# Fitting a minibinder to a VRR-NUC domain

How does a helical protein hold a surface that mixes greasy side chains, exposed backbone and positive charge? Each calls for a different partner: nonpolar shapes that fit, hydrogen-bonding groups at the proper angle, or acids within reach. That is the problem this site on a VRR-NUC domain-containing protein from Pectinatus poses for our 92-residue minibinder.

Target sequence: MLERDLEHKFKKEVQKRLNAFVWKFVSPGIAGVPDRLVILPNGRCIFAELKKEGETLRPLQLYRRQQLQKMGMAVWVIDSNEKIREFINAYKV

Starting binder: GSSSSAEEAAMARAKKQLIPILKFLADETTDKDDRKFLKKALRILKSYKDAREAIIALFKFAREYQRANGDDDDEEEDEEDEAEALKKKSSS

This is the structural model for those sequences.
Amino acid sequence: MLERDLEHKFKKEVQKRLNAFVWKFVSPGIAGVPDRLVILPNGRCIFAELKKEGETLRPLQLYRRQQLQKMGMAVWVIDSNEKIREFINAYKV
Amino acid sequence: GSSSSAEEAAMARAKKQLIPILKFLADETTDKDDRKFLKKALRILKSYKDAREAIIALFKFAREYQRANGDDDDEEEDEEDEAEALKKKSSS
Repeated sequence: MLERDLEHKFKKEVQKRLNAFVWKFVSPGIAGVPDRLVILPNGRCIFAELKKEGETLRPLQLYRRQQLQKMGMAVWVIDSNEKIREFINAYKV
Repeated sequence: GSSSSAEEAAMARAKKQLIPILKFLADETTDKDDRKFLKKALRILKSYKDAREAIIALFKFAREYQRANGDDDDEEEDEEDEAEALKKKSSS
């Protein structure tokens, strides 16, 4: 599956299945910041980083993820359809 | 509330979470354009008394910003559905 297809699927499935808002949060160049923000119906905000299958977080992305998690934010890495399903299952009511 | 007190609480929760995050990210970024975006986003969230309106305005700003920069395919998607979905959650 192409990376663009994964991005579209994540947005469509999360918006549909979780009644959530998914937006592309920042343009490339913000050091390590996840590029997707999800707002759940209960108001909880969750960051998501889309990656090609087999890619991992770069060191700065990992550092930023840890900082955001310390501030109370969940940060997901979505690199497959299985991860999309896991994300949906984690936040399904 | 008339728009559901549960949803009003949810939108206030989202706004509360985003303000310190946007401030942190704005302080951390060194890129001038990214910092401008984040500072404006923060200002928008803080300028609306109604949290739902603040989030809608933020979402709209982010889309316009990305559209003006010509690098986001989100403008090809159902752009109004995102704003409408937020409004639909407040409908009875």

All structures and binding effects here are model predictions, and experiments might disagree. Each mutant is built on the reference, the best design so far, and compared with it.

## 1. Positions 13 and 21

With R to Q at position 13 and I to L at position 21, the complex is likely looser. The binder's R13 lies against target G43 and R44, while Q13 finds no steady partner. Binder L21 keeps target F47, M71 and M73 but loses L68. The pose shifts, and the binder's Q17 loses its hydrogen bonds to the target backbone. Either mutation could be responsible, and neither is kept.

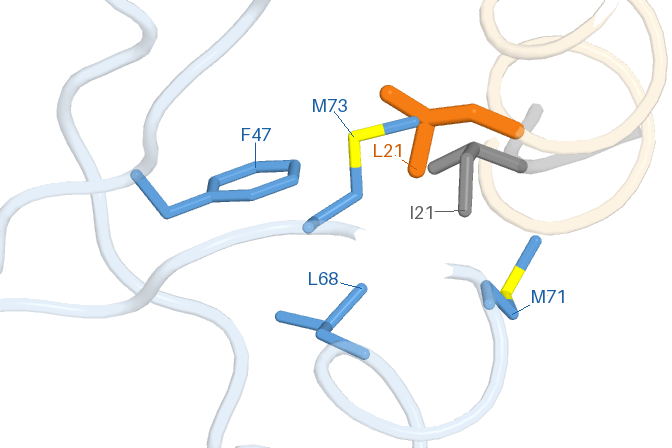
I to L at position 21 near target F47, L68, M71 and M73, with the old side chain gray, the new one orange and target residues blue. Throughout, dashed lines are the polar contacts of just the one model drawn; the text goes by what most predictions agree on, which may be fewer bonds.

## 2. Position 85

For A to R at position 85, predicted binding is essentially unaffected. The alanine, in helix 4, only grazes target F21, and the arginine makes no lasting contact. Binder L86 also slips off F21. The reference stays.

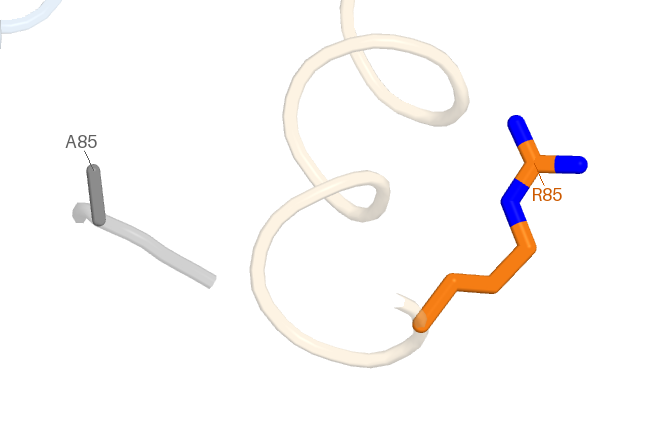
A to R at position 85, with the old binder overlaid on the new pose and no target residue near enough to draw.

## 3. Position 13

With R to S at position 13, the binder is predicted to grip about as well as before. Serine gives up target R44 and only brushes G43, which suggests that the arginine's contacts contribute little in this design. The reference is unchanged.

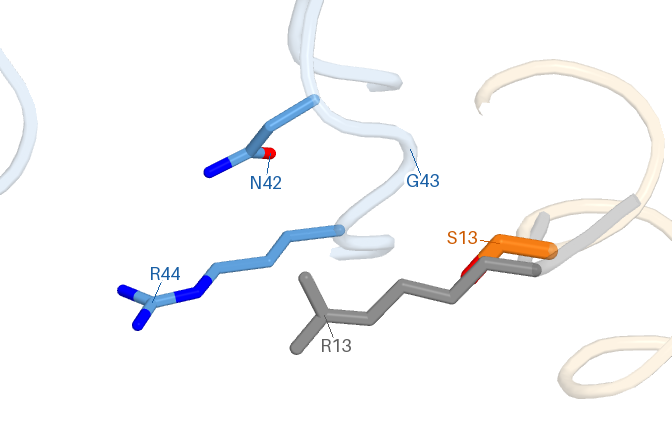
R to S at position 13, beside target N42, G43 and R44.

## 4. Positions 17 and 86

The computed effect of Q to N at position 17 and L to F at position 86 is unfavorable. In the reference, binder Q17 hydrogen-bonds to the backbone of target G43 and C45, and binder L86 rests on target F21. The mutant cannot be placed reliably, so its contacts are unknown. Asparagine, one carbon shorter, may fall short of that backbone, but the phenylalanine could also be at fault. Both are dropped.

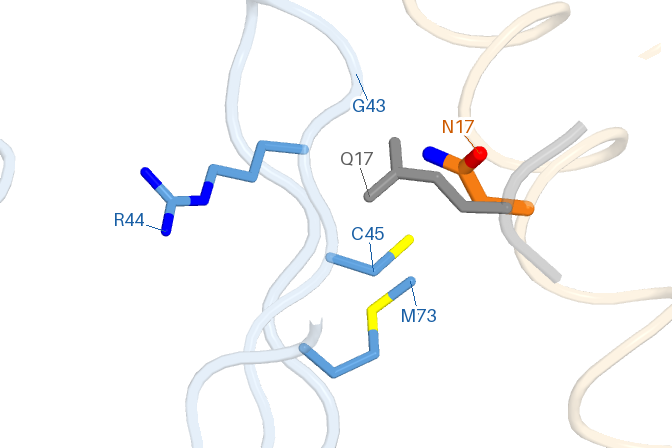
Q to N at position 17, with target G43, R44, C45 and M73.

## 5. Position 82

E to Q at position 82 is expected to strengthen the complex. The glutamate, in helix 4, forms a salt bridge with target K11, whereas the neutral glutamine has no steady contact. These contacts don't explain the gain, though they do show that a modelled salt bridge can be dispensable. This mutant becomes the reference.

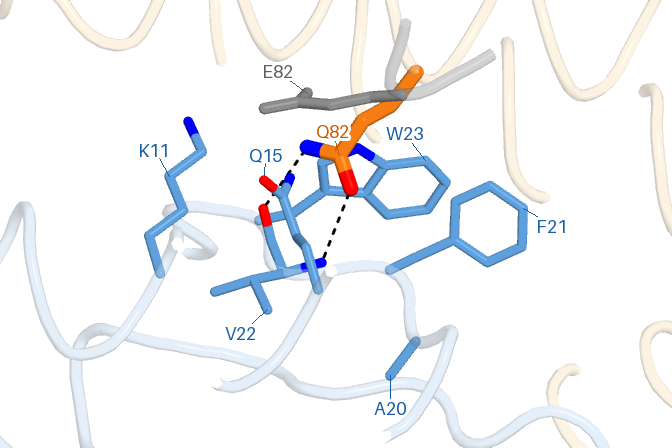
E to Q at position 82, with target K11, Q15, A20, F21, V22 and W23.

## 6. Positions 10 and 85

The complex bearing A to F at position 10 and A to R at position 85 is likely far looser. Binder A10 sits against target N42, but F10 meets R44 in a different pose. Position 85 has no stable partner before or after. Since that arginine was neutral earlier, suspicion falls on the bulky ring, though this pair cannot prove it. Neither is kept.

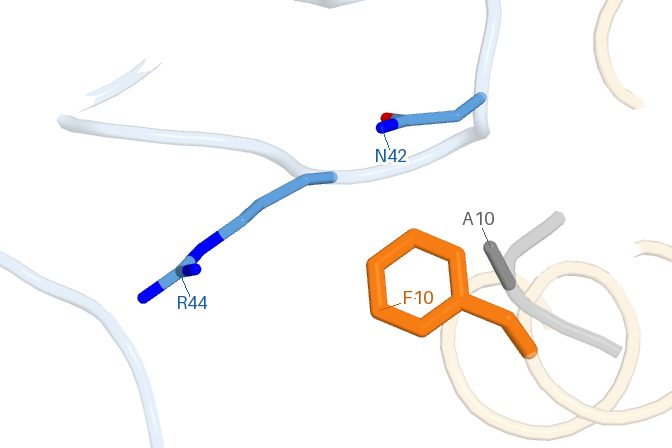
A to F at position 10 near target N42 and R44, with the old binder overlaid on the new pose.

## 7. Position 14

When it comes to A to L at position 14, predicted binding suffers badly. Binder A14 touches target I39 and makes a backbone-to-backbone hydrogen bond with G43. Leucine touches both residues but loses the bond. The pose shifts, pulling binder L18 off target L37 and binder I21 off target L68 and M71. The larger side chain probably props helix 1 away from the surface, and alanine stays.

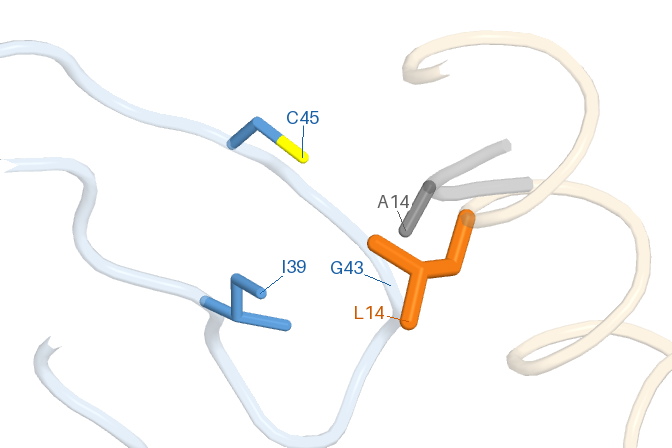
A to L at position 14, with target I39, G43 and C45.

## 8. Positions 38 and 75

With L to Y at position 38 and E to D at position 75, the binder is predicted to grip better. Binder L38, in helix 2, only skims target I30. Tyrosine lies against S27, P28 and I30 of that target loop and hydrogen-bonds to the backbone of S27 and P28. The pose shifts, bringing binder D34 and F37 onto P28.

Binder position 75 trades a faint touch on target H8 for a spot near the like-charged E7. That makes tyrosine, with both a ring and a hydroxyl to offer, the likelier helper, although it is not tested alone. Both mutations enter the reference.

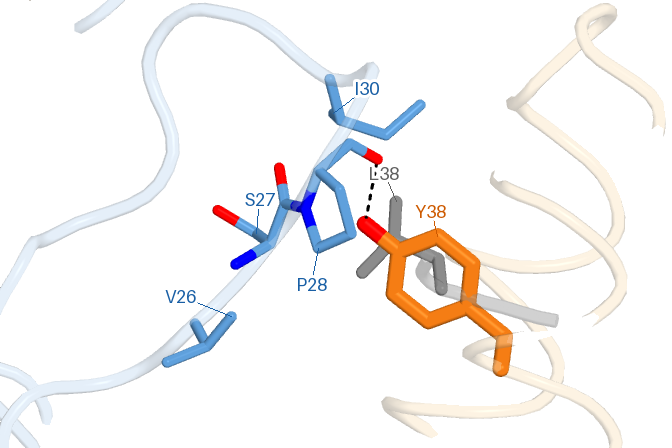
L to Y at position 38, with target V26, S27, P28 and I30.

## 9. Positions 13 and 79

R to K at position 13 and E to D at position 79 come out neutral for predicted binding. In this reference, binder R13 hydrogen-bonds to the backbone of target N42 and touches G43 and R44. Lysine keeps only G43. Binder D79 meets target W23, where the glutamate had no regular partner. The reference stands.

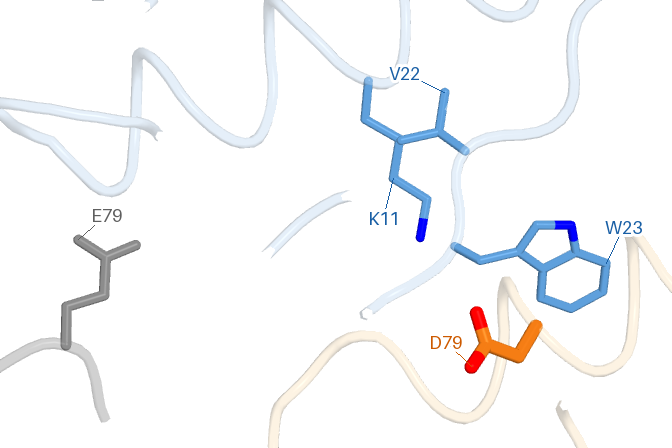
E to D at position 79 near target K11, V22 and W23, with the old binder overlaid on the new pose.

## 10. Position 79

On its own, E to D at position 79 is expected to leave the complex about as stable. The aspartate gains a salt bridge with target K11 and contact with W23. Exposed charges must give up water to pair, which may cancel the benefit. This result also suggests that the lysine in the previous mutant costs little. Glutamate stays.

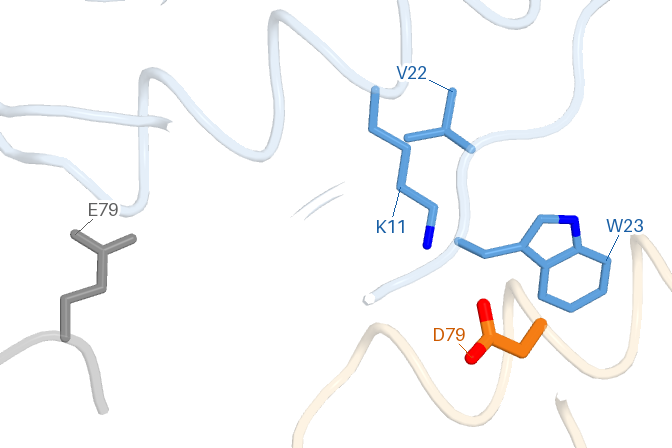
E to D at position 79 as a single mutation, overlaid on the new pose beside target K11, V22 and W23.

## 11. Position 10

With A to F at position 10 alone, the complex is likely looser. Alanine touches only target N42, while the ring spreads from I39 through G43. Meanwhile, binder A14 loses target I39 and binder F59 loses target L37. The ring seems to gain its contacts by disturbing the fit elsewhere, and it is not kept.

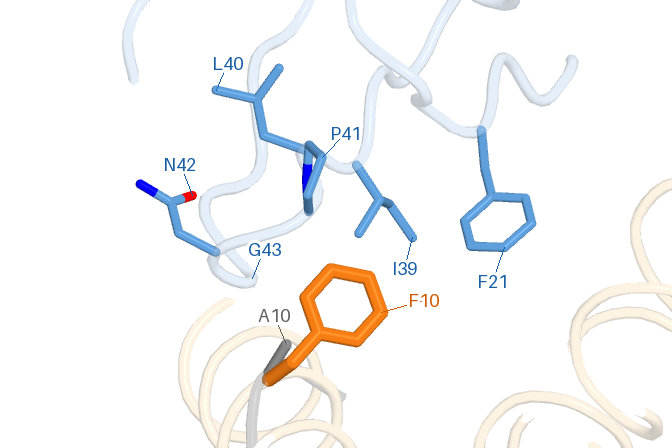
A to F at position 10, with target F21, I39, L40, P41, N42 and G43.

## 12. Positions 17 and 55

For Q to R at position 17 and I to V at position 55, predicted binding falls sharply. Binder R17 still touches target C45 but loses the glutamine's backbone hydrogen bonds. Binder V55 gives up faint contacts with target W23 and I39. The pose shifts, and binder A14 loses its bond to target G43.

Glutamine's amide can both donate and accept hydrogen bonds, while arginine's side chain only donates. That may be the problem, though the valine's share is unknown. Both are discarded.

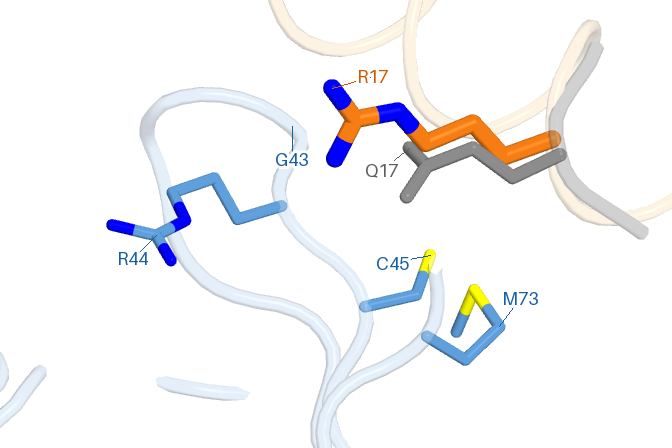
Q to R at position 17, with target G43, R44, C45 and M73.

## 13. Position 13

With R to F at position 13, the binder is predicted to grip far worse. The ring still touches target G43 and R44, but the hydrogen bond to N42 disappears, as does the one between binder A14 and target G43. Serine and lysine were tolerated without bonding to N42, so the likelier cause is a rigid ring unsettling its neighbor. Arginine stays.

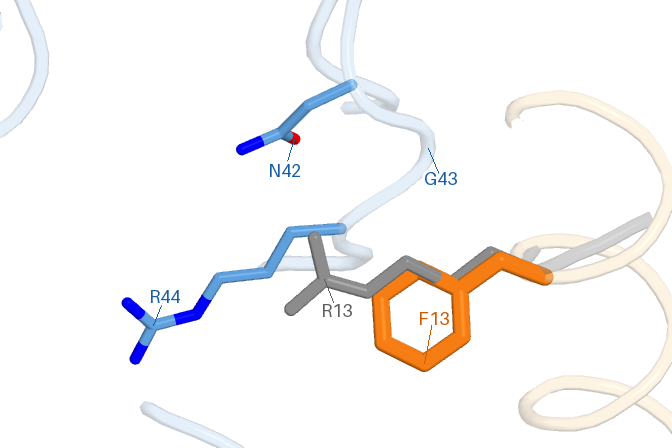
R to F at position 13, with target N42, G43 and R44.

## 14. Positions 37 and 79

The predicted effect of F to V at position 37 and E to D at position 79 is unfavorable. Binder F37 spans target V26 and P28, but valine reaches only P28. Binder A62 also loses V26, although binder Y65 picks it up. The binder's D79 again pairs with target K11. As that mutation was neutral alone, the lost ring probably accounts for the decline. Neither is carried forward.

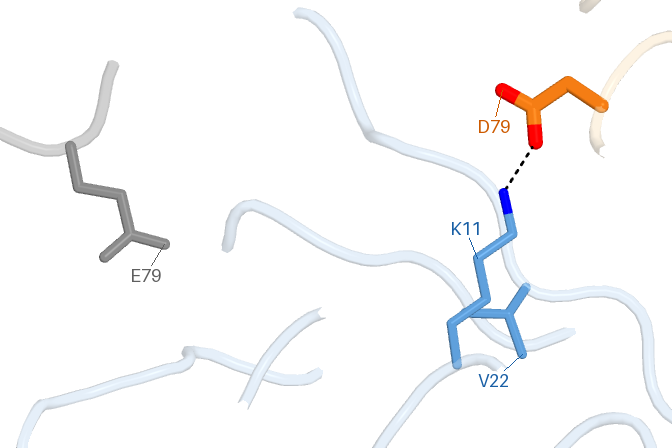
E to D at position 79, with target K11 and V22.

## 15. Position 24

F to W at position 24 is expected to make little difference to the complex. Binder F24 rests against Q67 and M71 on a target helix, and tryptophan extends that to R64 and L68. Elsewhere, binder F37 loses target V26. There seems to be room for a larger ring but no net reward, so the reference holds.

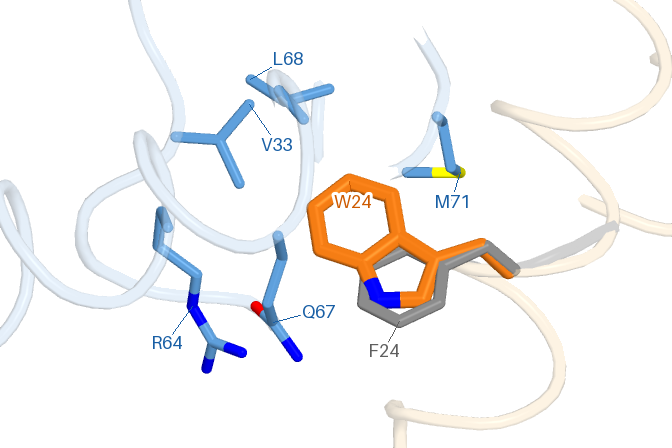
F to W at position 24, with target V33, R64, Q67, L68 and M71.

## 16. Positions 62, 73 and 85

With A to L at position 62, D to N at position 73 and A to R at position 85, the complex is likely tighter. Binder A62 touches only target V26, while leucine also reaches F25, a natural nonpolar partner. Binder position 73 has no steady contact either way. Unlike in earlier mutants, binder R85 hydrogen-bonds to the backbone of target A20 and lies against F21. Both new sets of contacts could help, but their effects cannot be separated. All three mutations are kept.

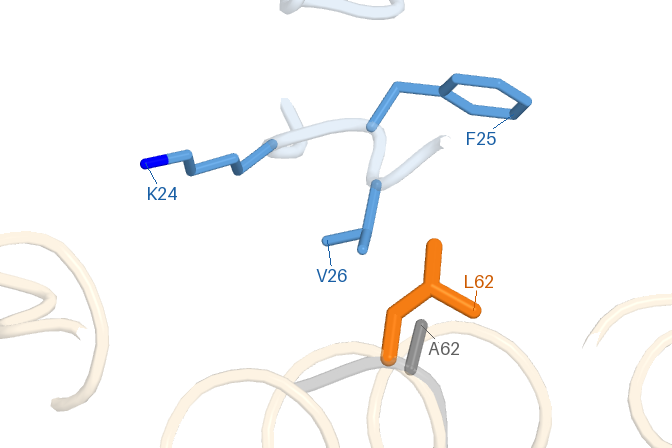
A to L at position 62, with target K24, F25 and V26.

## The resulting design

Mutant 16 is the best overall, with a confidently modelled interface and far better predicted binding than the start. It carries Y38, L62, N73, D75, Q82 and R85.

Final binder: GSSSSAEEAAMARAKKQLIPILKFLADETTDKDDRKFYKKALRILKSYKDAREAIIALFKFLREYQRANGDDNDDEEDEEDQAERLKKKSSS

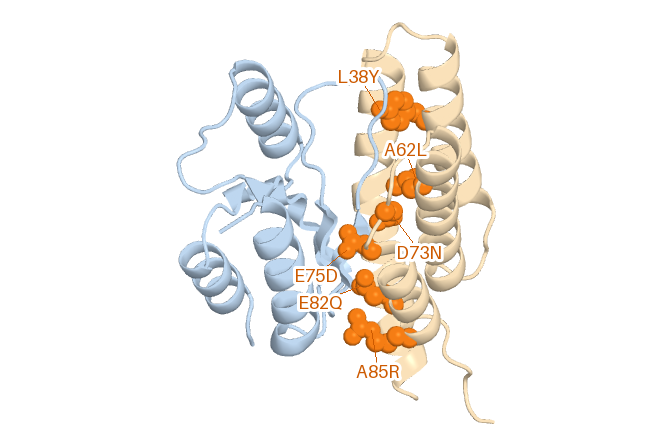
The final complex, with the target pale blue, the binder pale orange and side chains that differ from the start shown as orange spheres.

## What this target wants

The predictions favor a close fit between helix 1 and the target backbone around G43 and C45, with small alanines at binder positions 10 and 14 and glutamine at 17. Binder position 13 tolerates arginine, lysine or serine. Farther along, the binder's L18, I21 and an aromatic residue at 24 cover nonpolar target residues, including L37, F47 and M71.

For the target stretch from F25 to I30, the favored design supplies a ring at binder position 37, a hydrogen-bonding tyrosine at 38 and leucine at 62, though none is tested alone. In helix 4, neutral glutamine is preferred over glutamate at 82. In the final model, that glutamine and binder R85 bond to the target backbone, while binder D75 and D78 pair with target K11.

The predictions argue against bulk at binder positions 10 and 14, phenylalanine at 13 and, less certainly, replacing Q17 or shrinking F37. Added contacts and salt bridges appear to be no guarantee of a gain, especially when helix 1 loses its close fit.